# Substitutions in a nanobody designed against a DUF6881 domain-containing protein

Target, a DUF6881 domain-containing protein from Gammaproteobacteria: MATYIYSKWHGSPQGSPVEFYSELDNERYEIRKVEVFRDGSYGYADKSNATKSTKLGVVPVPSIEEIAGDPEFDARVITQKQFDEKWQEATSK

Starting nanobody, numbered sequentially along the chain: EVQVVESGGGLVQPGGSLRLSCAASGFKFPVIIPNMGWYRQAPGNQHERVAIISRDGSTDYPDSVKGRFTISRDNAKNTGYLQMNSLKSEDTAVYYCATSVETFGNIVKTYWGQGTQVTVSS

All structures and effects on binding described here are predicted by computation, and none has been measured.

## Trial 1: Phe29→Tyr and Asn106→Asp

The starting nanobody is the first template, the design on which substitutions are made and against which they are judged. It receives Phe29→Tyr in CDR1 and Asn106→Asp in CDR3. Phe29 rests against target Pro62, Ile67, Asp70 and Phe73, and Asn106 against target Lys55. The pair is predicted to be deleterious. The variant cannot be placed reliably on the target, so its contacts are unknown, and neither substitution can be singled out.

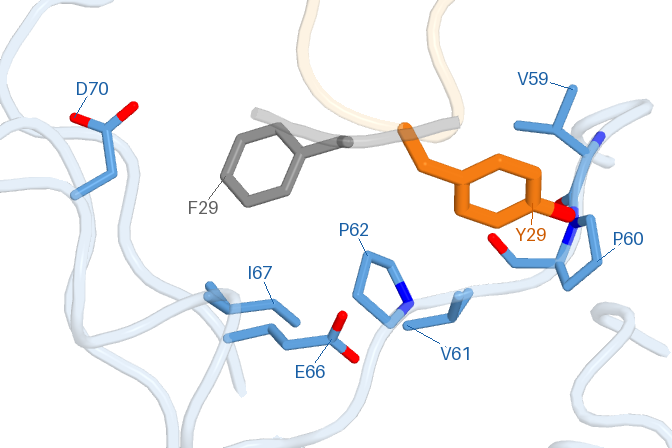
Phe29→Tyr, overlaid on the template's pose near target Pro62, Ile67 and Asp70, with the old side chain gray, the new one orange and target residues blue. Here and below, any dashes link polar atoms that lie close in one sampled model; some don't hold up in repeat predictions, and the text doesn't count them.

## Trial 2: Arg55→Leu

Arg55→Leu removes a positive charge in the binder's CDR2 that lies near another on target Lys55. The predicted effect is neutral, and the template is unchanged. Leucine makes no consistent contact with the target, and the result suggests that the like charges cost little.

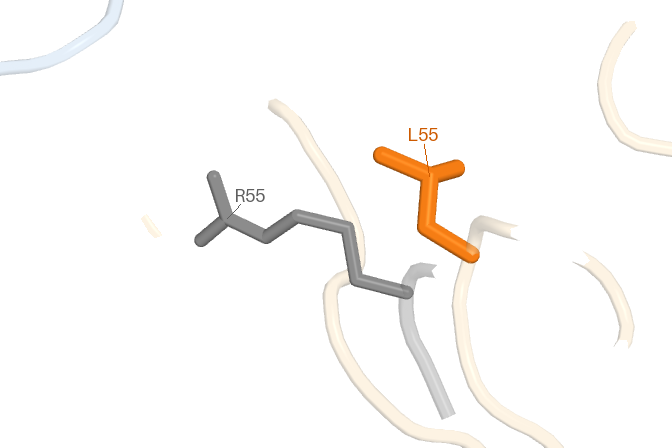
Arg55→Leu, with the template overlaid on the new pose and no target residue near enough to draw.

## Trial 3: Thr103→Phe and Lys109→His

Thr103→Phe and Lys109→His both lie in CDR3. Thr103 grazes target Val59, while Lys109 lies against target Trp9 and forms a salt bridge with Glu72. Together they are predicted to be deleterious. No dependable binding geometry emerges. Histidine, shorter and mostly uncharged, probably cannot sustain the salt bridge, although the phenylalanine may also contribute.

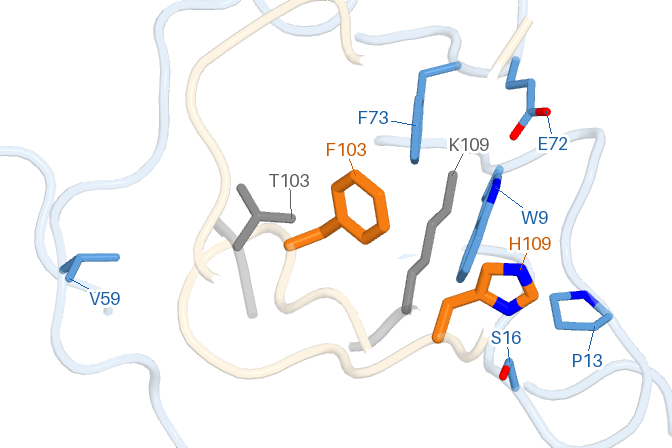
Thr103→Phe and Lys109→His with target Trp9, Val59, Glu72 and Phe73.

## Trial 4: Phe29→Leu

Phe29→Leu replaces the CDR1 ring that contacts target Pro62, Ile67, Asp70 and Phe73. This substitution is predicted to be deleterious. The variant's placement is uncertain, but hydrophobicity alone seems insufficient here: a branched side chain may cover this patch less well than a flat ring.

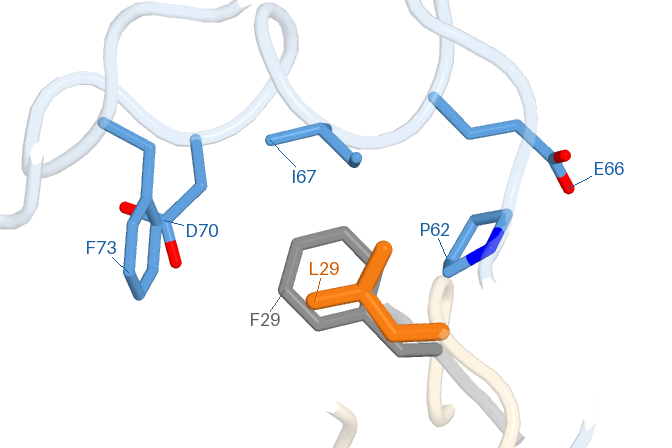
Phe29→Leu beside target Pro62, Ile67, Asp70 and Phe73.

## Trial 5: Pro30→Lys

Pro30→Lys alters a CDR1 residue in light contact with target Val59, Pro60 and Pro62. It is predicted to be beneficial, and the variant becomes the template. Lys30 only brushes target Val59 and Pro60, so the contacts do not explain the gain. Releasing proline's backbone constraint may help the loop settle.

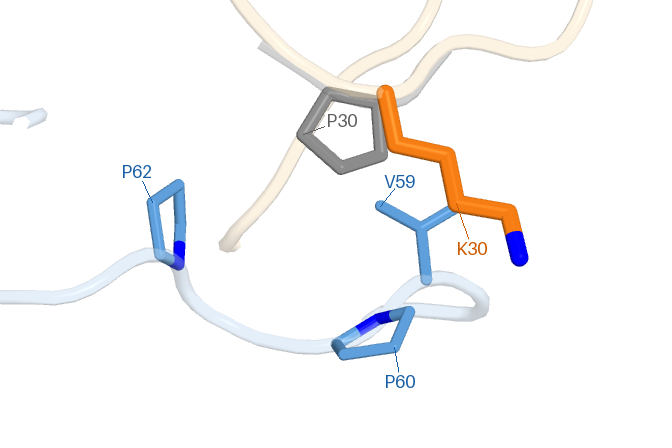
Pro30→Lys near target Val59, Pro60 and Pro62.

## Trial 6: Phe29→His and Ile107→Leu

Phe29→His changes the ring facing target Pro62, Ile67, Asp70 and Phe73, and Ile107→Leu changes a CDR3 residue seated against target Trp9, Phe20 and Phe73. The combination is predicted to be strongly deleterious. The modelled complex is too uncertain to assign contacts. A smaller, more polar ring may suit the largely nonpolar patch poorly, but its effect cannot be separated from the leucine's.

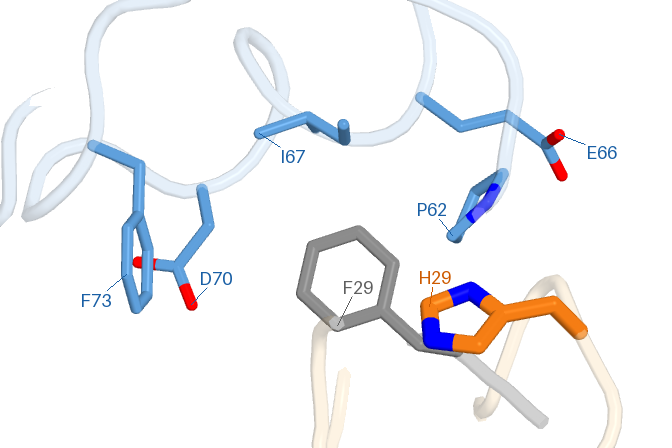
Phe29→His with target Pro62, Ile67, Asp70 and Phe73.

## Trial 7: Thr103→Phe and Lys109→Ile

Thr103→Phe, at the edge of target Val59, is paired with Lys109→Ile, which replaces the partner of target Trp9 and Glu72. A strongly deleterious effect is predicted, and the binder's position is unresolved. Isoleucine cannot form the salt bridge, a plausible cause. Trial 3 also contains Phe103, however, so that ring could equally account for both losses.

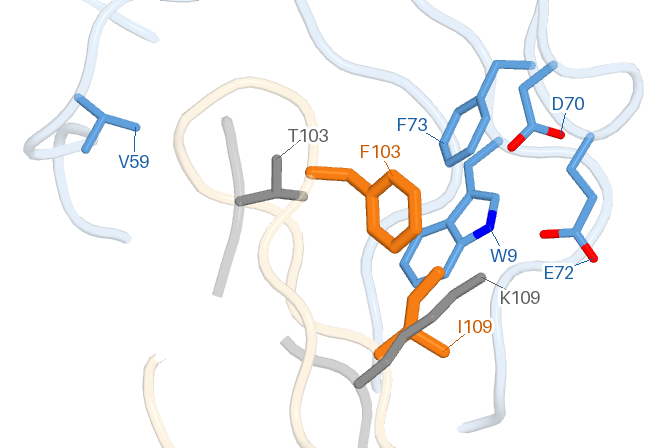
Thr103→Phe and Lys109→Ile near target Trp9, Val59 and Glu72.

## Trial 8: Phe29→Tyr

Phe29→Tyr, made alone, adds a hydroxyl to the ring touching target Pro62, Ile67, Asp70 and Phe73. It is predicted to be deleterious. No reliable complex results, perhaps because the hydroxyl is hard to accommodate where the ring sits in this template. This substitution could therefore suffice to explain trial 1.

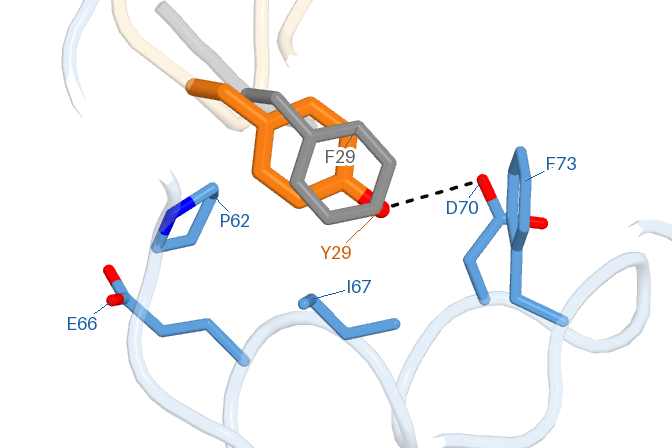
Phe29→Tyr beside target Pro62, Glu66, Ile67 and Asp70.

## Trial 9: Thr103→Gly and Gly105→Phe

Thr103→Gly removes one CDR3 side chain and Gly105→Phe adds another. Thr103 skims target Val59, and Gly105 makes a backbone hydrogen bond to target Lys33. The pair is predicted to be beneficial, and both substitutions enter the template.

Phe105 keeps the hydrogen bond and lays its ring against target Ile5, Ser7 and Phe20 in the strands and Val61 in a loop. Gly103 remains marginal. CDR1 contacts shift too: binder Lys30 and Ile32 settle against target Val59, Phe29 exchanges target Ile67 and Asp70 for Glu66, and binder Lys28 no longer rests on Asp70. Covering more hydrophobic surface is the likeliest source of the gain, though glycine's flexibility may share the credit.

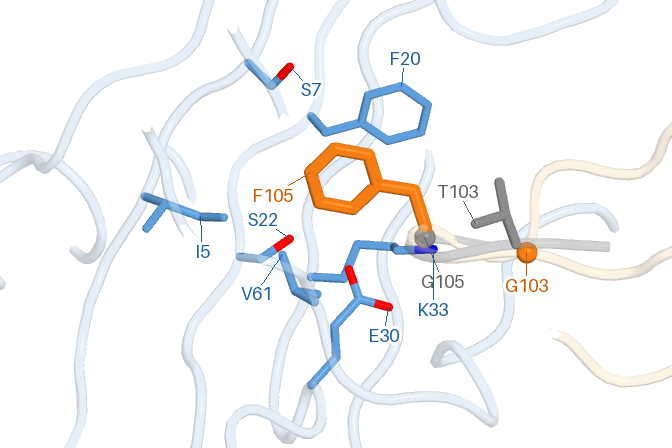
Thr103→Gly and Gly105→Phe with target Ile5, Ser7, Phe20, Lys33 and Val61.

## Trial 10: Phe29→Tyr and Ile107→Leu

Phe29→Tyr is combined with Ile107→Leu. Phe29 now contacts target Pro62 and Glu66, and Ile107 contacts target Trp9, Phe20 and Phe73. The outcome is predicted to be neutral, and neither is kept. Leu107 meets the same aromatic residues, while Tyr29 retains target Pro62 and hydrogen-bonds to Asp70. The shift in CDR1 contacts may give the hydroxyl room that it lacks in trial 8.

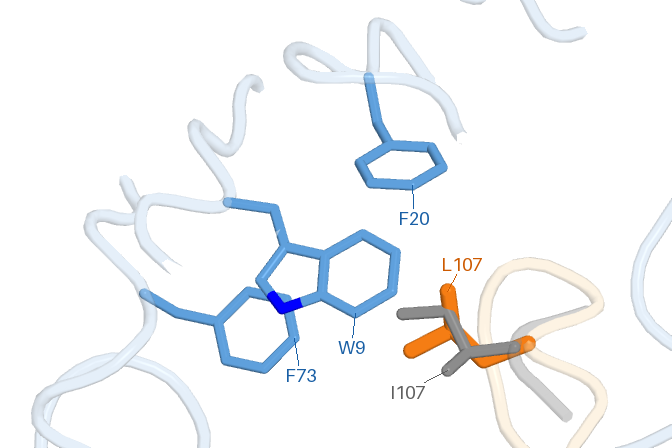
Ile107→Leu against target Trp9, Phe20 and Phe73.

## Trial 11: Phe29→Arg and Phe105→Trp

Phe29→Arg replaces the ring on target Pro62 and Glu66. Phe105→Trp enlarges the residue that covers target Ile5, Ser7, Phe20 and Val61 and bonds to Lys33. These substitutions are predicted to be strongly deleterious.

Several contacts nevertheless appear. Arg29 forms a salt bridge with target Glu66, as does binder Lys109 with target Asp70. Trp105 reaches target Ile67 and Phe73 and hydrogen-bonds to Ser22 and Glu30. However, the backbone bond to Lys33 disappears, and binder Lys30 and Ile32 lose their packing against target Val59. Either larger residue may displace the loops at a cost that the added contacts do not repay.

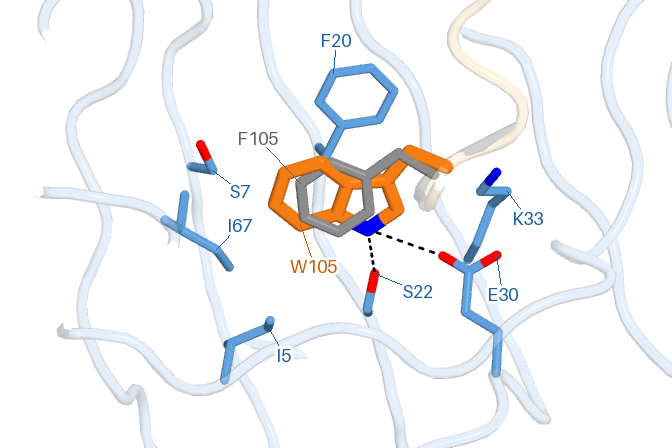
Phe105→Trp among target Ile5, Phe20, Ser22, Glu30 and Lys33.

## Trial 12: Glu102→Val and Asn106→Asp

Glu102→Val and Asn106→Asp move a negative charge along CDR3. Glu102 lightly touches target Lys55 and Val58, and Asn106 lies against that lysine. The predicted effect is beneficial, and both are carried forward. Val102 grazes target Val58 and Val59, while Asp106 stays against Lys55 without a modelled salt bridge. Valine may better match its nonpolar neighbours, and aspartate may attract the lysine, but their contributions are not separated.

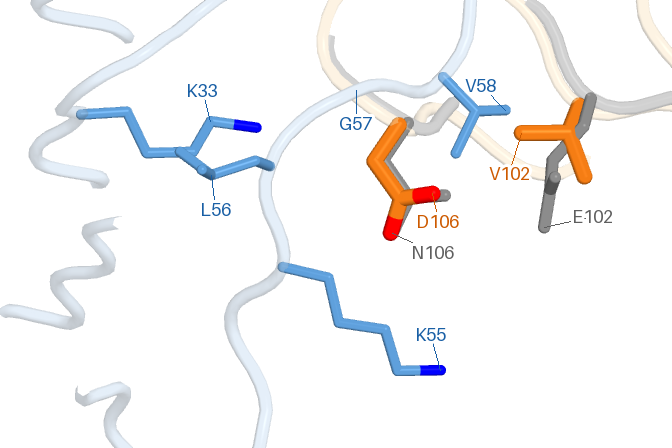
Glu102→Val and Asn106→Asp near target Lys33, Lys55 and Val58.

## Trial 13: Phe29→Tyr and Ile32→Val

Phe29→Tyr and Ile32→Val alter CDR1, where Phe29 meets target Pro62 and Glu66, and Ile32 meets target Val58 and Val59. The pair is predicted to be neutral, so the template stands. Tyr29 again contacts target Pro62 and hydrogen-bonds to Asp70, whereas the shorter Val32 reaches only Val58. The two effects may be small, or they may cancel.

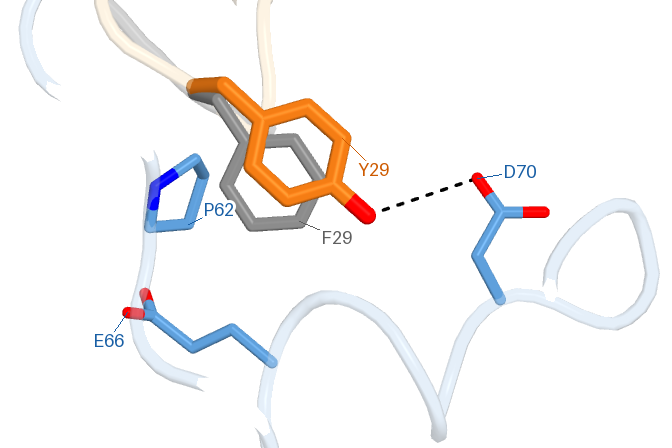
Phe29→Tyr with target Pro62, Glu66 and Asp70.

## Trial 14: Phe104→Glu

Phe104→Glu puts an acid in place of the CDR3 ring that contacts target Val61, Pro62, Ile67 and Phe73. It is predicted to be strongly deleterious. The variant has no well-defined position on the target. Glutamate probably both forfeits the ring's packing and brings a charge to a nonpolar surface that cannot compensate for its lost hydration.

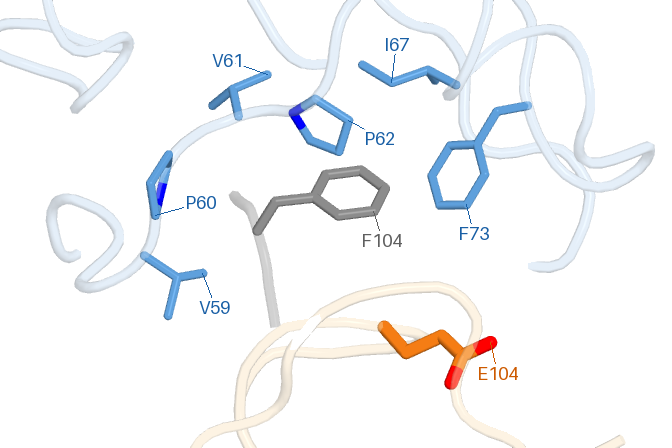
Phe104→Glu, overlaid on the template's pose, with target Val61, Pro62, Ile67 and Phe73.

## Trial 15: Gly103→Met and Ile107→Met

Gly103→Met changes a marginal neighbour of target Val59, and Ile107→Met changes the residue on target Trp9, Phe20 and Phe73. A neutral effect is predicted, and neither is adopted. Both methionines reproduce the earlier contacts. Binder Lys28 regains its packing and salt bridge with target Asp70, and Phe29 regains target Ile67, without net benefit. The aromatic cluster seems to accept several similarly sized nonpolar side chains, and glycine appears dispensable at binder position 103.

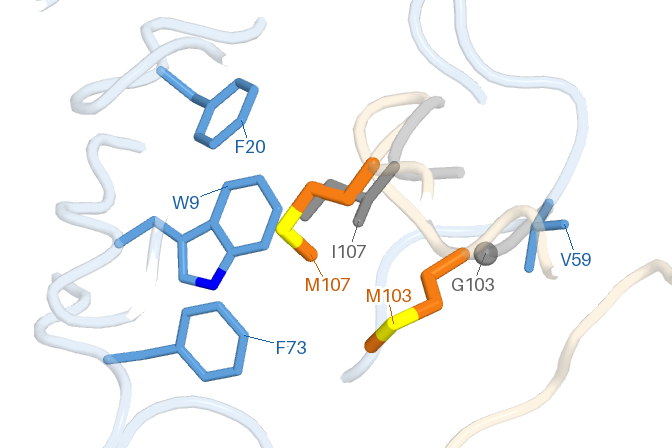
Gly103→Met and Ile107→Met with target Trp9, Phe20, Val59 and Phe73.

## Trial 16: Phe29→Lys

Phe29→Lys introduces a positive charge where the ring meets target Pro62 and Glu66. The substitution is predicted to be deleterious. Lys29 touches both residues but forms no salt bridge. Binder Phe104 also loses target Val61, and binder Lys109 loses its bridge to target Glu72, suggesting that a ring in CDR1 helps to seat CDR3.

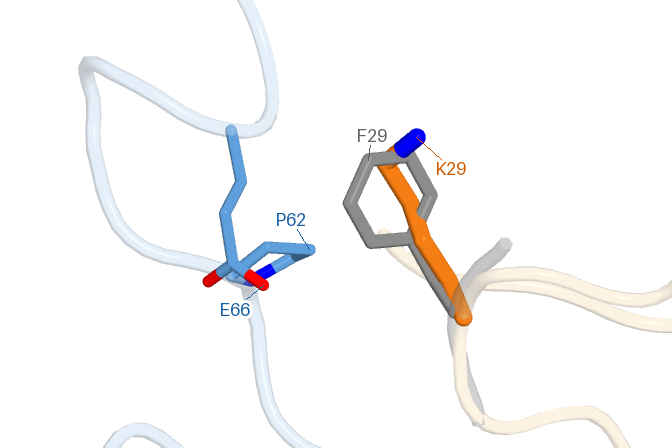
Phe29→Lys beside target Pro62 and Glu66.

## Trial 17: Phe29→Pro

Phe29→Pro replaces the same partner of target Pro62 and Glu66 with a compact, rigid residue. Its predicted effect is deleterious. Pro29 reaches only Pro62. Binder Lys30 and Phe104 lose their packing against target Val59 and Phe73, respectively, and the bridge from binder Lys109 to target Glu72 breaks. Shorter reach and a constrained backbone may unsettle both loops.

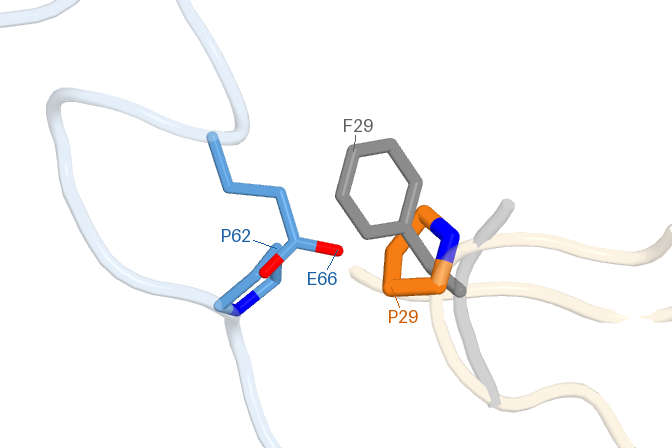
Phe29→Pro beside target Pro62 and Glu66.

## The resulting design

The best design is the template established in trial 12: EVQVVESGGGLVQPGGSLRLSCAASGFKFKVIIPNMGWYRQAPGNQHERVAIISRDGSTDYPDSVKGRFTISRDNAKNTGYLQMNSLKSEDTAVYYCATSVVGFFDIVKTYWGQGTQVTVSS

It carries Pro30→Lys, Glu102→Val, Thr103→Gly, Gly105→Phe and Asn106→Asp. Together these are predicted to be strongly beneficial relative to the starting nanobody, with moderate confidence in the modelled interface.

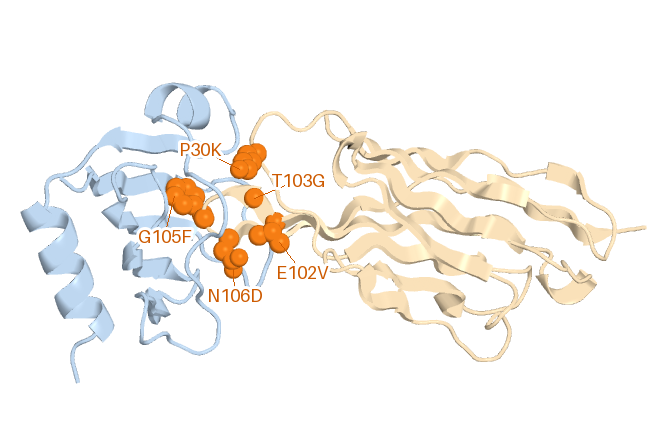
The final complex, with the target pale blue, the binder pale orange and side chains that differ from the start as orange spheres.

## What the target wants from a binder

The predictions favor a hydrophobic CDR3 centred on binder positions 104, 105 and 107. Phe104 covers target Val61, Pro62, Ile67 and Phe73. Phe105, introduced together with Gly103, covers the strand surface around target Phe20 while keeping its backbone bond to Lys33. Position 107 suits isoleucine, with leucine and methionine tolerated in paired substitutions once Phe105 is present.

In CDR1, the predictions favor phenylalanine at 29 against target Pro62, with tyrosine tolerated only in pairs made on the later templates. Lysine is preferred to proline at 30, and an aliphatic residue at 32 meets target Val58. At the margins, binder Val102 and Asp106 are favored jointly, and Lys109 complements target Glu72.

The predictions disfavor glutamate at binder position 104 and leucine, lysine or proline at 29. They also disfavor His29 with Leu107, Arg29 with Trp105, and Phe103 with replacement of Lys109, although responsibility within these pairs is unresolved. Extra contacts appear worthwhile only when both loops remain well seated.